Engineer: The binder covers a largely hydrophobic, mostly helical surface on a TipAS antibiotic-recognition domain-containing protein from unclassified Sphingomonadales.

Target: MIERVARALARRNYPGASDADIDEMWEGWADDATAAIQAMREPTKQMMDTAQLDPQDDPMVSRGMAYSAWVSMIDAAAIDTGAGEG

Starting minibinder, 63 residues: MSYEEVVKQVAEEFAEVFLDKLVRALENGGELTPETLERVASKAFSELIDLLRRKFREFEERQ

Co-folded model of the target and the binder:
């Protein structure tokens, strides 16, 4: 998961790099990729308001559930475990 | 199955969609800036909520 973001960062910084070059360098970008994902972990007030989490507009999804789902999603995206179930 | 388990399943499922959005933003000339990250996150958050809402409705219809 982090690998795909790290590869994108590496390619942006070295636009002429071959796929083989990216294969060797992407790990050096993993910390930057993780930091970018973690920077989005806390939903902003604007994000929460934009998602229309007013109970009268969408009573099935509370602000608490939305926060929990987002944080769990970010944590899953930042983990390199591949714990996916088929 | 509980609502908490639905939340966890949705979160894990959406993580790949979120990563795709971030990768596409970076590849399409986006820079790793607060503004780009906020744009990606805001759209992804809204889509996650829509997915969660659909899954909750499916869960309730099985009752």
């Amino acid at each position: 998961m982090i690998e795909r973001v790290a590869r994108a960062l590496a390619r942006r910084n070295y636009p002429g790099a071959s796929d083989a070059d990216i294969d060797e360098m992407w790990e050096g970008w993993a910390d930057d990729a993780t930091a970018a994902i973690q920077a989005m972990r806390e939903p902003t007030k604007q994000m929460m308001d934009t998602a229309q989490l007013d109970p009268q507009d969408d009573p099935m999804v509370s602000r608490g559930m939305a926060y929990s789902a987002w944080v769990s999603m970010i944590d899953a995206a930042a983990i390199d475990t591949g714990a996916g179930e088929g | 199955m509980s609502y908490e388990e639905v939340v966890k399943q949705v979160a894990e499922e959406f993580a790949e969609v979120f990563l795709d959005k971030l990768v596409r933003a970076l590849e399409n000339g986006g820079e790793l800036t607060p503004e780009t990250l906020e744009r990606v996150a805001s759209k992804a958050f809204s889509e996650l909520i829509d997915l969660l809402r659909r899954k909750f409705r499916e869960f309730e219809e099985r009752q």

Analyst: Two binder helices, joined by a loop, lie across target Met40, Trp70 and Met73. All structures and outcomes here are inferred from computational predictions, not measured.

Engineer: How would you categorise E12V with E16P?

Analyst: Affinity-neutral in the prediction, so the baseline stays. In the binder's first helix, Val12 gives up a glancing contact with target Ala76, and Pro16 loses a salt bridge to target Arg4. That bridge appears dispensable.

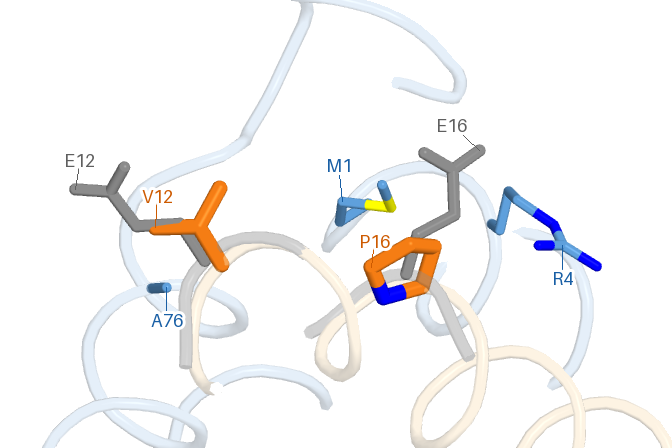
E16P and E12V near target Met1, Arg4 and Ala76, with old side chains gray, new ones orange and target residues blue. Dashes in these pictures mark polar contacts in a single prediction; the text follows the consensus of the predictions, so the two can differ.

Engineer: Does the L22I, S46A variant retain less affinity than the baseline?

Analyst: No, it is predicted to retain about the same, and is set aside. Binder Ile22, as large and nonpolar as leucine, still meets target Val5 and Met40. Position 46, in the binder's second helix, only grazes the target either way.

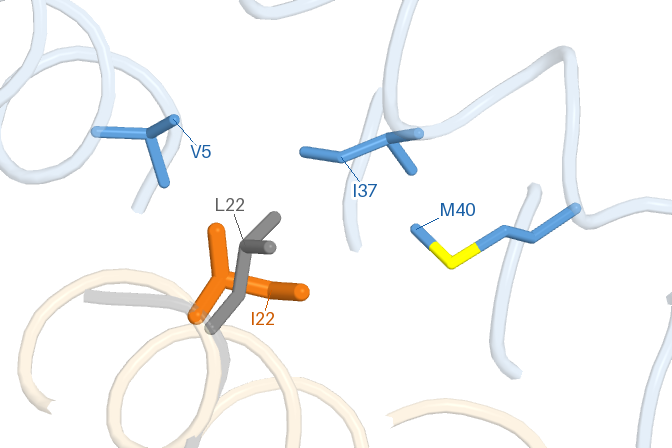
L22I beside target Val5, Ile37 and Met40.

Engineer: Would it bind better or worse after A15Y, L26V, E27W and A41Y?

Analyst: Far worse, by prediction. No reliable placement emerges, so the new contacts are unknown. Binder Ala15 and Ala41 sit against target Met73 and Trp70 respectively, where tyrosines may not fit.

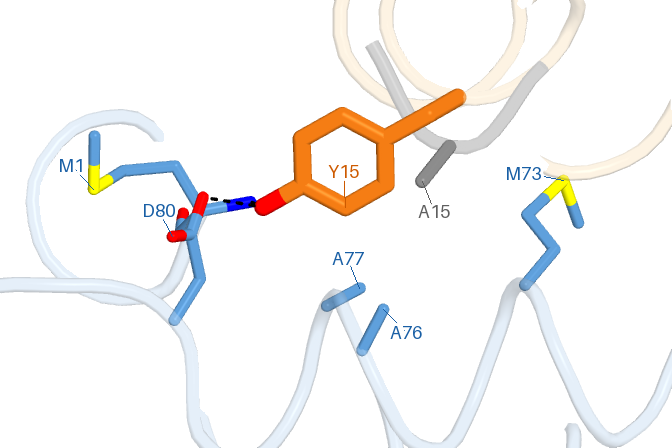
A15Y with target Met1, Met73, Ala76 and Ala77.

Engineer: What is the expected outcome of A11G, E12V, L19V and L26V?

Analyst: Improved binding is expected, and all four enter the baseline. Along the first helix, Gly11 eases off target Ser72 and Met73, while Val12 settles onto target Ala76. Binder Val19 trades target Ala77 for Arg4, and binder Val26 keeps target Ala8 and Leu9. Smaller side chains may seat this helix better, though no single change can be credited.

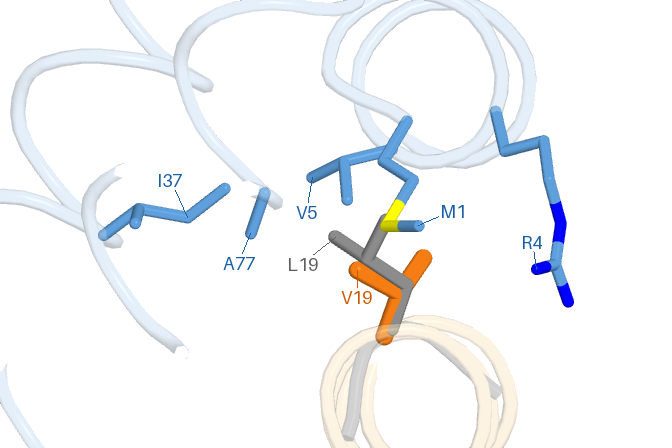
L19V among target Met1, Arg4 and Ala77.

Engineer: Does binding get worse or better with F14M, E16P and F56L?

Analyst: Better, the prediction says, so these carry forward. Binder Met14 and Pro16 keep contact with target Met73 and Met1 respectively. Binder Leu56 shifts from target Pro59 to Met60, and binder Leu48 gains target Met73. Replacing rigid rings with more adaptable hydrophobic chains may ease packing.

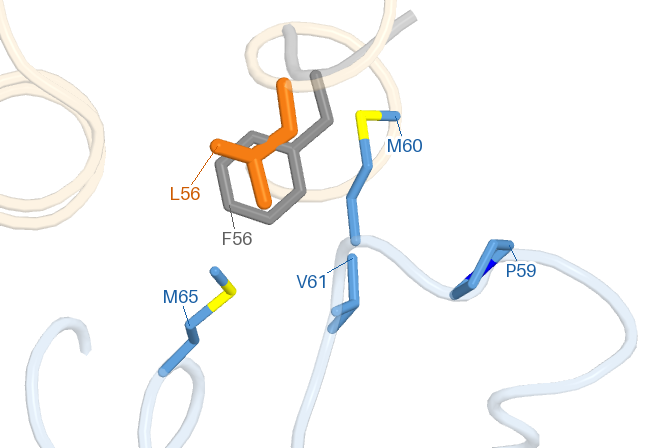
F56L near target Pro59, Met60, Val61 and Met65.

Engineer: K8R, V12T, L22F and L56R: good idea or bad for binding?

Analyst: Bad; predicted binding drops sharply. Binder positions 8 and 12 stay peripheral, but Arg56 loses target Val61 and Met65, nonpolar partners better suited to leucine. Binder Phe22 adds target Ala36, though its ring may crowd the site.

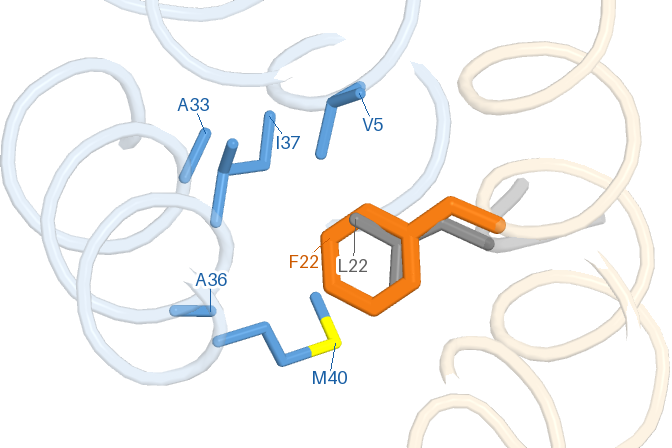
L22F among target Val5, Ala36, Ile37 and Met40.

Engineer: How would you categorise G11I, M14I and F18A?

Analyst: Strongly affinity-reducing, as modelled. Binder Phe18 spans target Ile37, Met40, Trp70, Met73, Ile74 and Ala77; alanine reaches only Met73, probably leaving a cavity. Binder Ile14 loosens from that methionine, while Ile11 presses onto it.

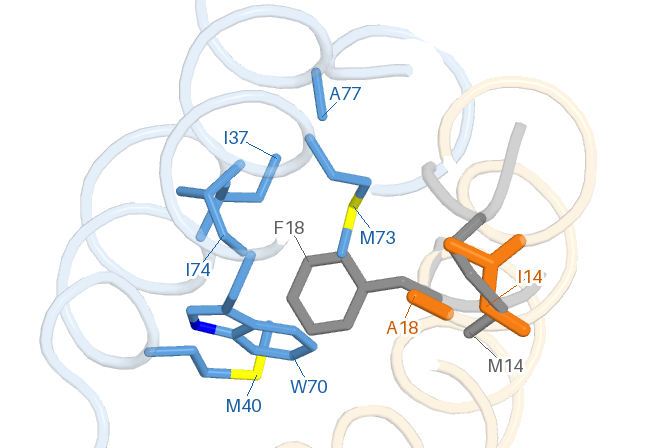
F18A and M14I with target Met40, Trp70 and Met73.

Engineer: Does the V26A, F45Y, E60D variant retain less affinity?

Analyst: Yes, less is predicted. Binder Ala26 loses target Leu9 and Arg12, and the shorter binder Asp60 hardly reaches target Met60. In the second helix, Tyr45 keeps phenylalanine's partners but brings a hydroxyl into nonpolar surroundings. Any of these could contribute.

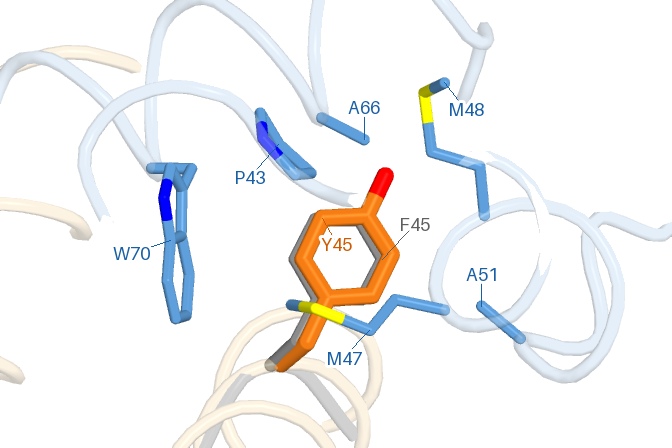
F45Y among target Pro43, Met47, Met48 and Trp70.

Engineer: Would it bind better or worse after G11Y, V23M and L48W?

Analyst: Much worse, by prediction, with no dependable bound structure to inspect. In the baseline, binder Gly11 and Leu48 both face target Ala69 and Met73, so two large rings may compete for too little room.

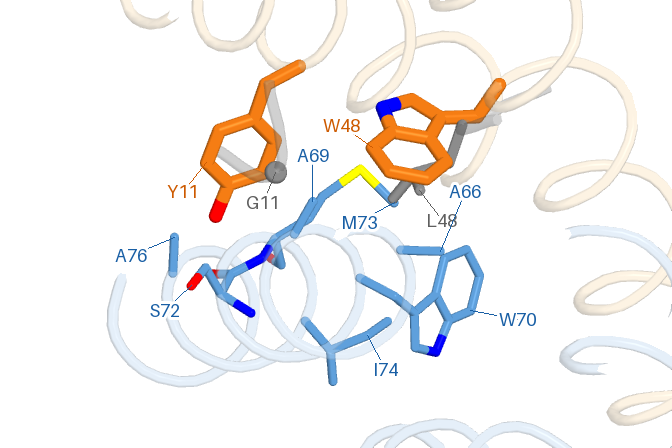
L48W and G11Y near target Ala69, Trp70 and Met73.

Engineer: What should I expect from M14D, E38D, I49Y and L52R?

Analyst: Diminished binding is expected. Binder Tyr49 and Arg52 gain hydrogen bonds to target Ser62, but Arg52 loses target Val61. Binder Asp14 puts a charge against target Met73, while binder position 38 still has no stable partner. The new bonds may not repay the cost of taking charged groups out of water.

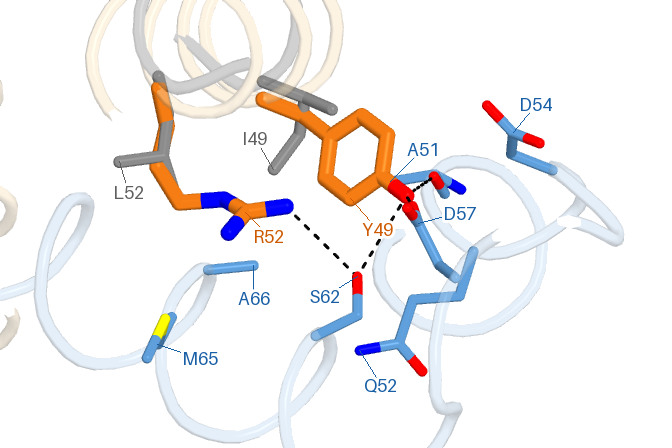
I49Y and L52R beside target Ala51, Ser62, Met65 and Ala66.

Engineer: Does binding get worse or better with A15Q and A41D?

Analyst: Far worse, as computed. Binder Asp41 keeps alanine's neighbours, target Met40, Met47 and Trp70, probably burying a larger, charged group in a tight hydrophobic spot. Binder Gln15 loses target Met1 and Met73.

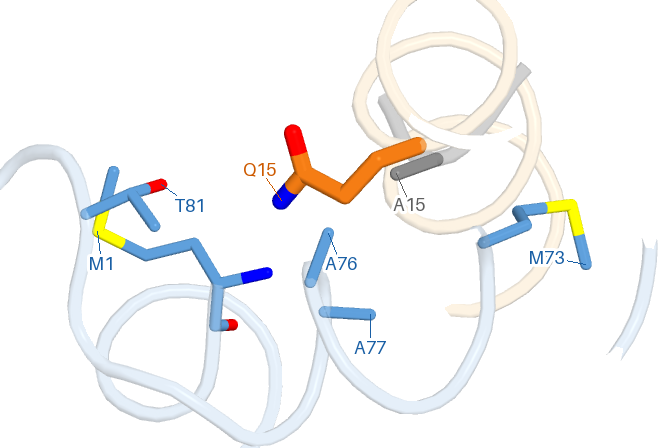
A15Q with target Met1, Met73, Ala76 and Ala77.

Engineer: L32V with F45Y: good idea or bad?

Analyst: Bad; modelled affinity falls. In the binder's loop, the shorter Val32 only brushes target Leu9. Binder Tyr45 keeps target Met47 and Trp70 but loses Pro43, Met48 and Ala51. The hydroxyl is again a suspect, though it is never tried alone.

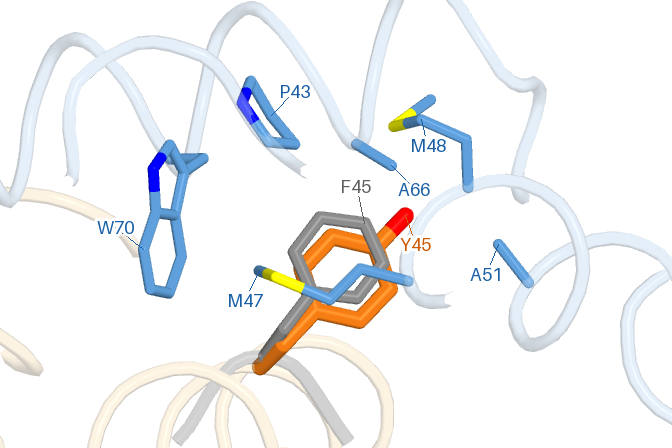
F45Y beside target Pro43, Met47, Met48, Ala51 and Trp70.

Engineer: How would you categorise A15W, D20N, L32A and F45H?

Analyst: Strongly affinity-reducing, by prediction. Binder Asn20 turns a salt bridge with target Arg4 into a hydrogen bond, binder Ala32 scarcely reaches target Leu9, and the more polar binder His45 loses target Pro43 and Ala51. Binder Trp15 adds target Asp80, without rescuing the combination.

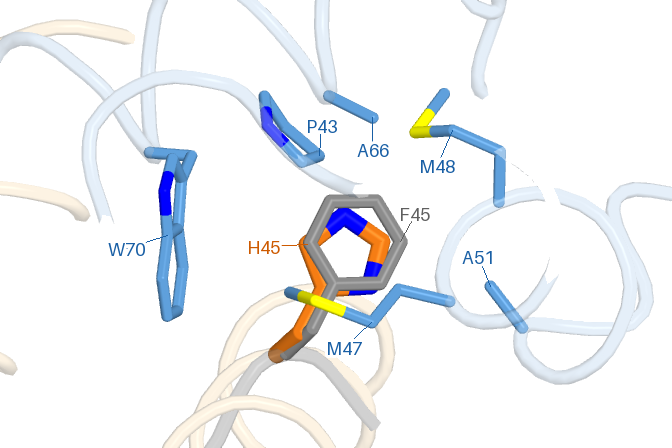
F45H among target Pro43, Met47, Ala51 and Trp70.

Engineer: Does the M14P, A15V variant retain less affinity?

Analyst: Yes, its computed affinity is lower. Both positions keep their partners, but binder Phe18 loses target Ile37 and binder Leu48 loses target Met73. Proline and branched valine are poorer helix formers than the residues they replace, and may disturb the first helix.

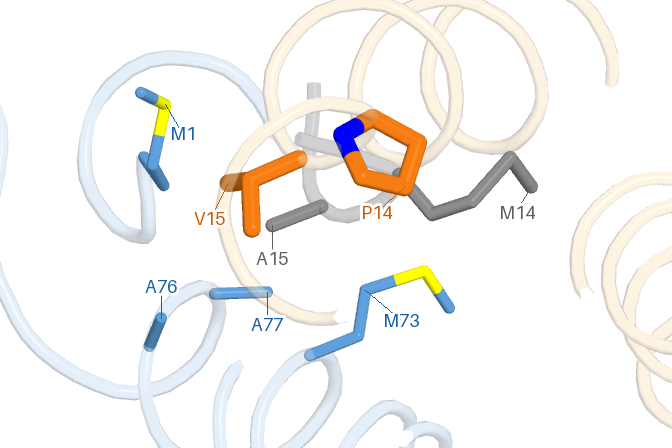
A15V and M14P near target Met1, Met73, Ala76 and Ala77.

Engineer: Would it bind better or worse after K8R and G30E?

Analyst: Better, by prediction, and both join the baseline. Binder Arg8 skims target Ser72, as lysine does. In the binder's loop, a backbone hydrogen bond to target Arg12 passes from Gly29 to Glu30. These contacts don't explain the gain.

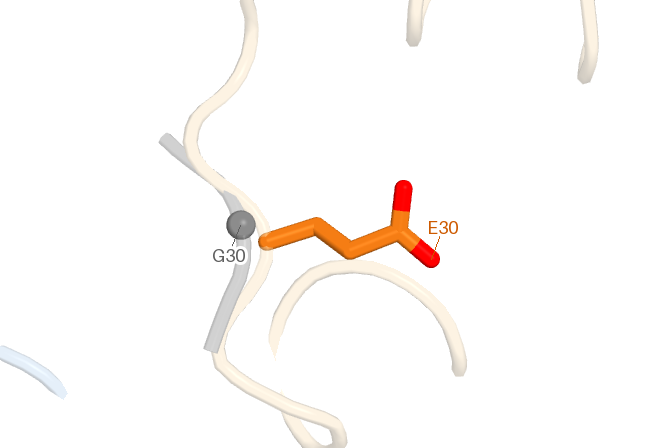
G30E, with no target residue close enough to be drawn.

Engineer: What is the expected outcome of L22A, A44L and R57Y?

Analyst: Greatly diminished binding is expected. Binder Ala22 loses target Ile37 and Met40, and binder Phe18 and Ala41 also come away from Met40, suggesting a loosened core. Binder Leu44 adds target Met73, and binder Tyr57 moves from target Pro59 to Met60.

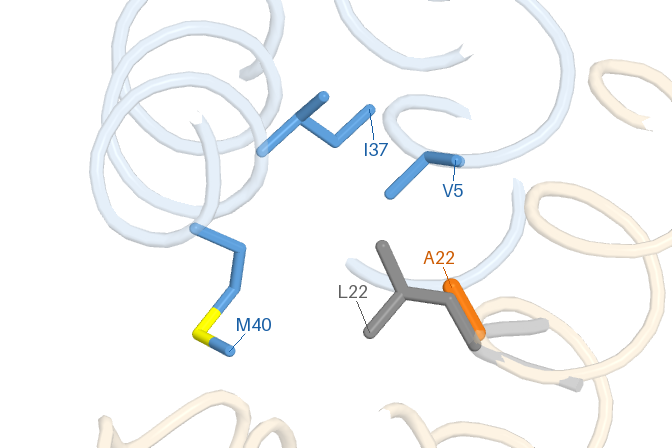
L22A beside target Val5, Ile37 and Met40.

Engineer: Which design is best overall?

Analyst: The one carrying K8R, A11G, E12V, F14M, E16P, L19V, L26V, G30E and F56L. It is predicted to bind far better than the start, with a confidently modelled interface.

Final design: MSYEEVVRQVGVEMAPVFVDKLVRAVENGEELTPETLERVASKAFSELIDLLRRKLREFEERQ

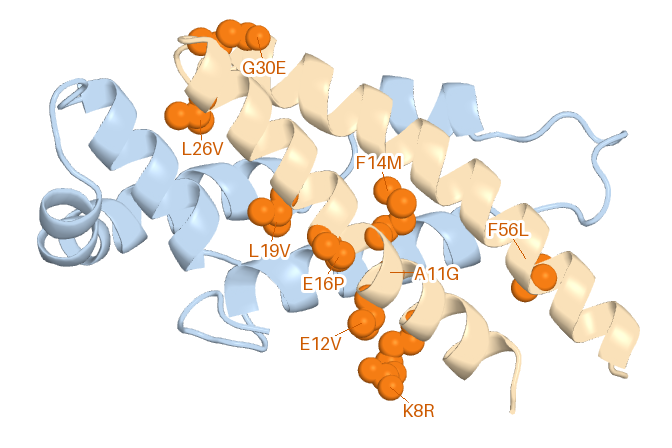
The final complex, with the target pale blue, the binder pale orange and side chains that differ from the start as orange spheres.

Engineer: What does this target want from a binder?

Analyst: The predictions favor closely fitted hydrophobic side chains, though grouped changes make each preference an inference. Binder Phe18 and Phe45 flank target Trp70, and a leucine-sized residue at binder position 22 covers target Val5 and Met40. Binder positions 11, 15 and 41 do best small, with medium nonpolar chains at 14, 19, 26, 32, 48, 52 and 56. At the edge, binder Asp20 pairs with target Arg4, and the loop backbone bonds to target Arg12.

They disfavor enlarging the small positions, cutting binder Phe18 or Leu22 to alanine, putting a polar ring at binder position 45, and placing charges against the target's methionine-rich surface.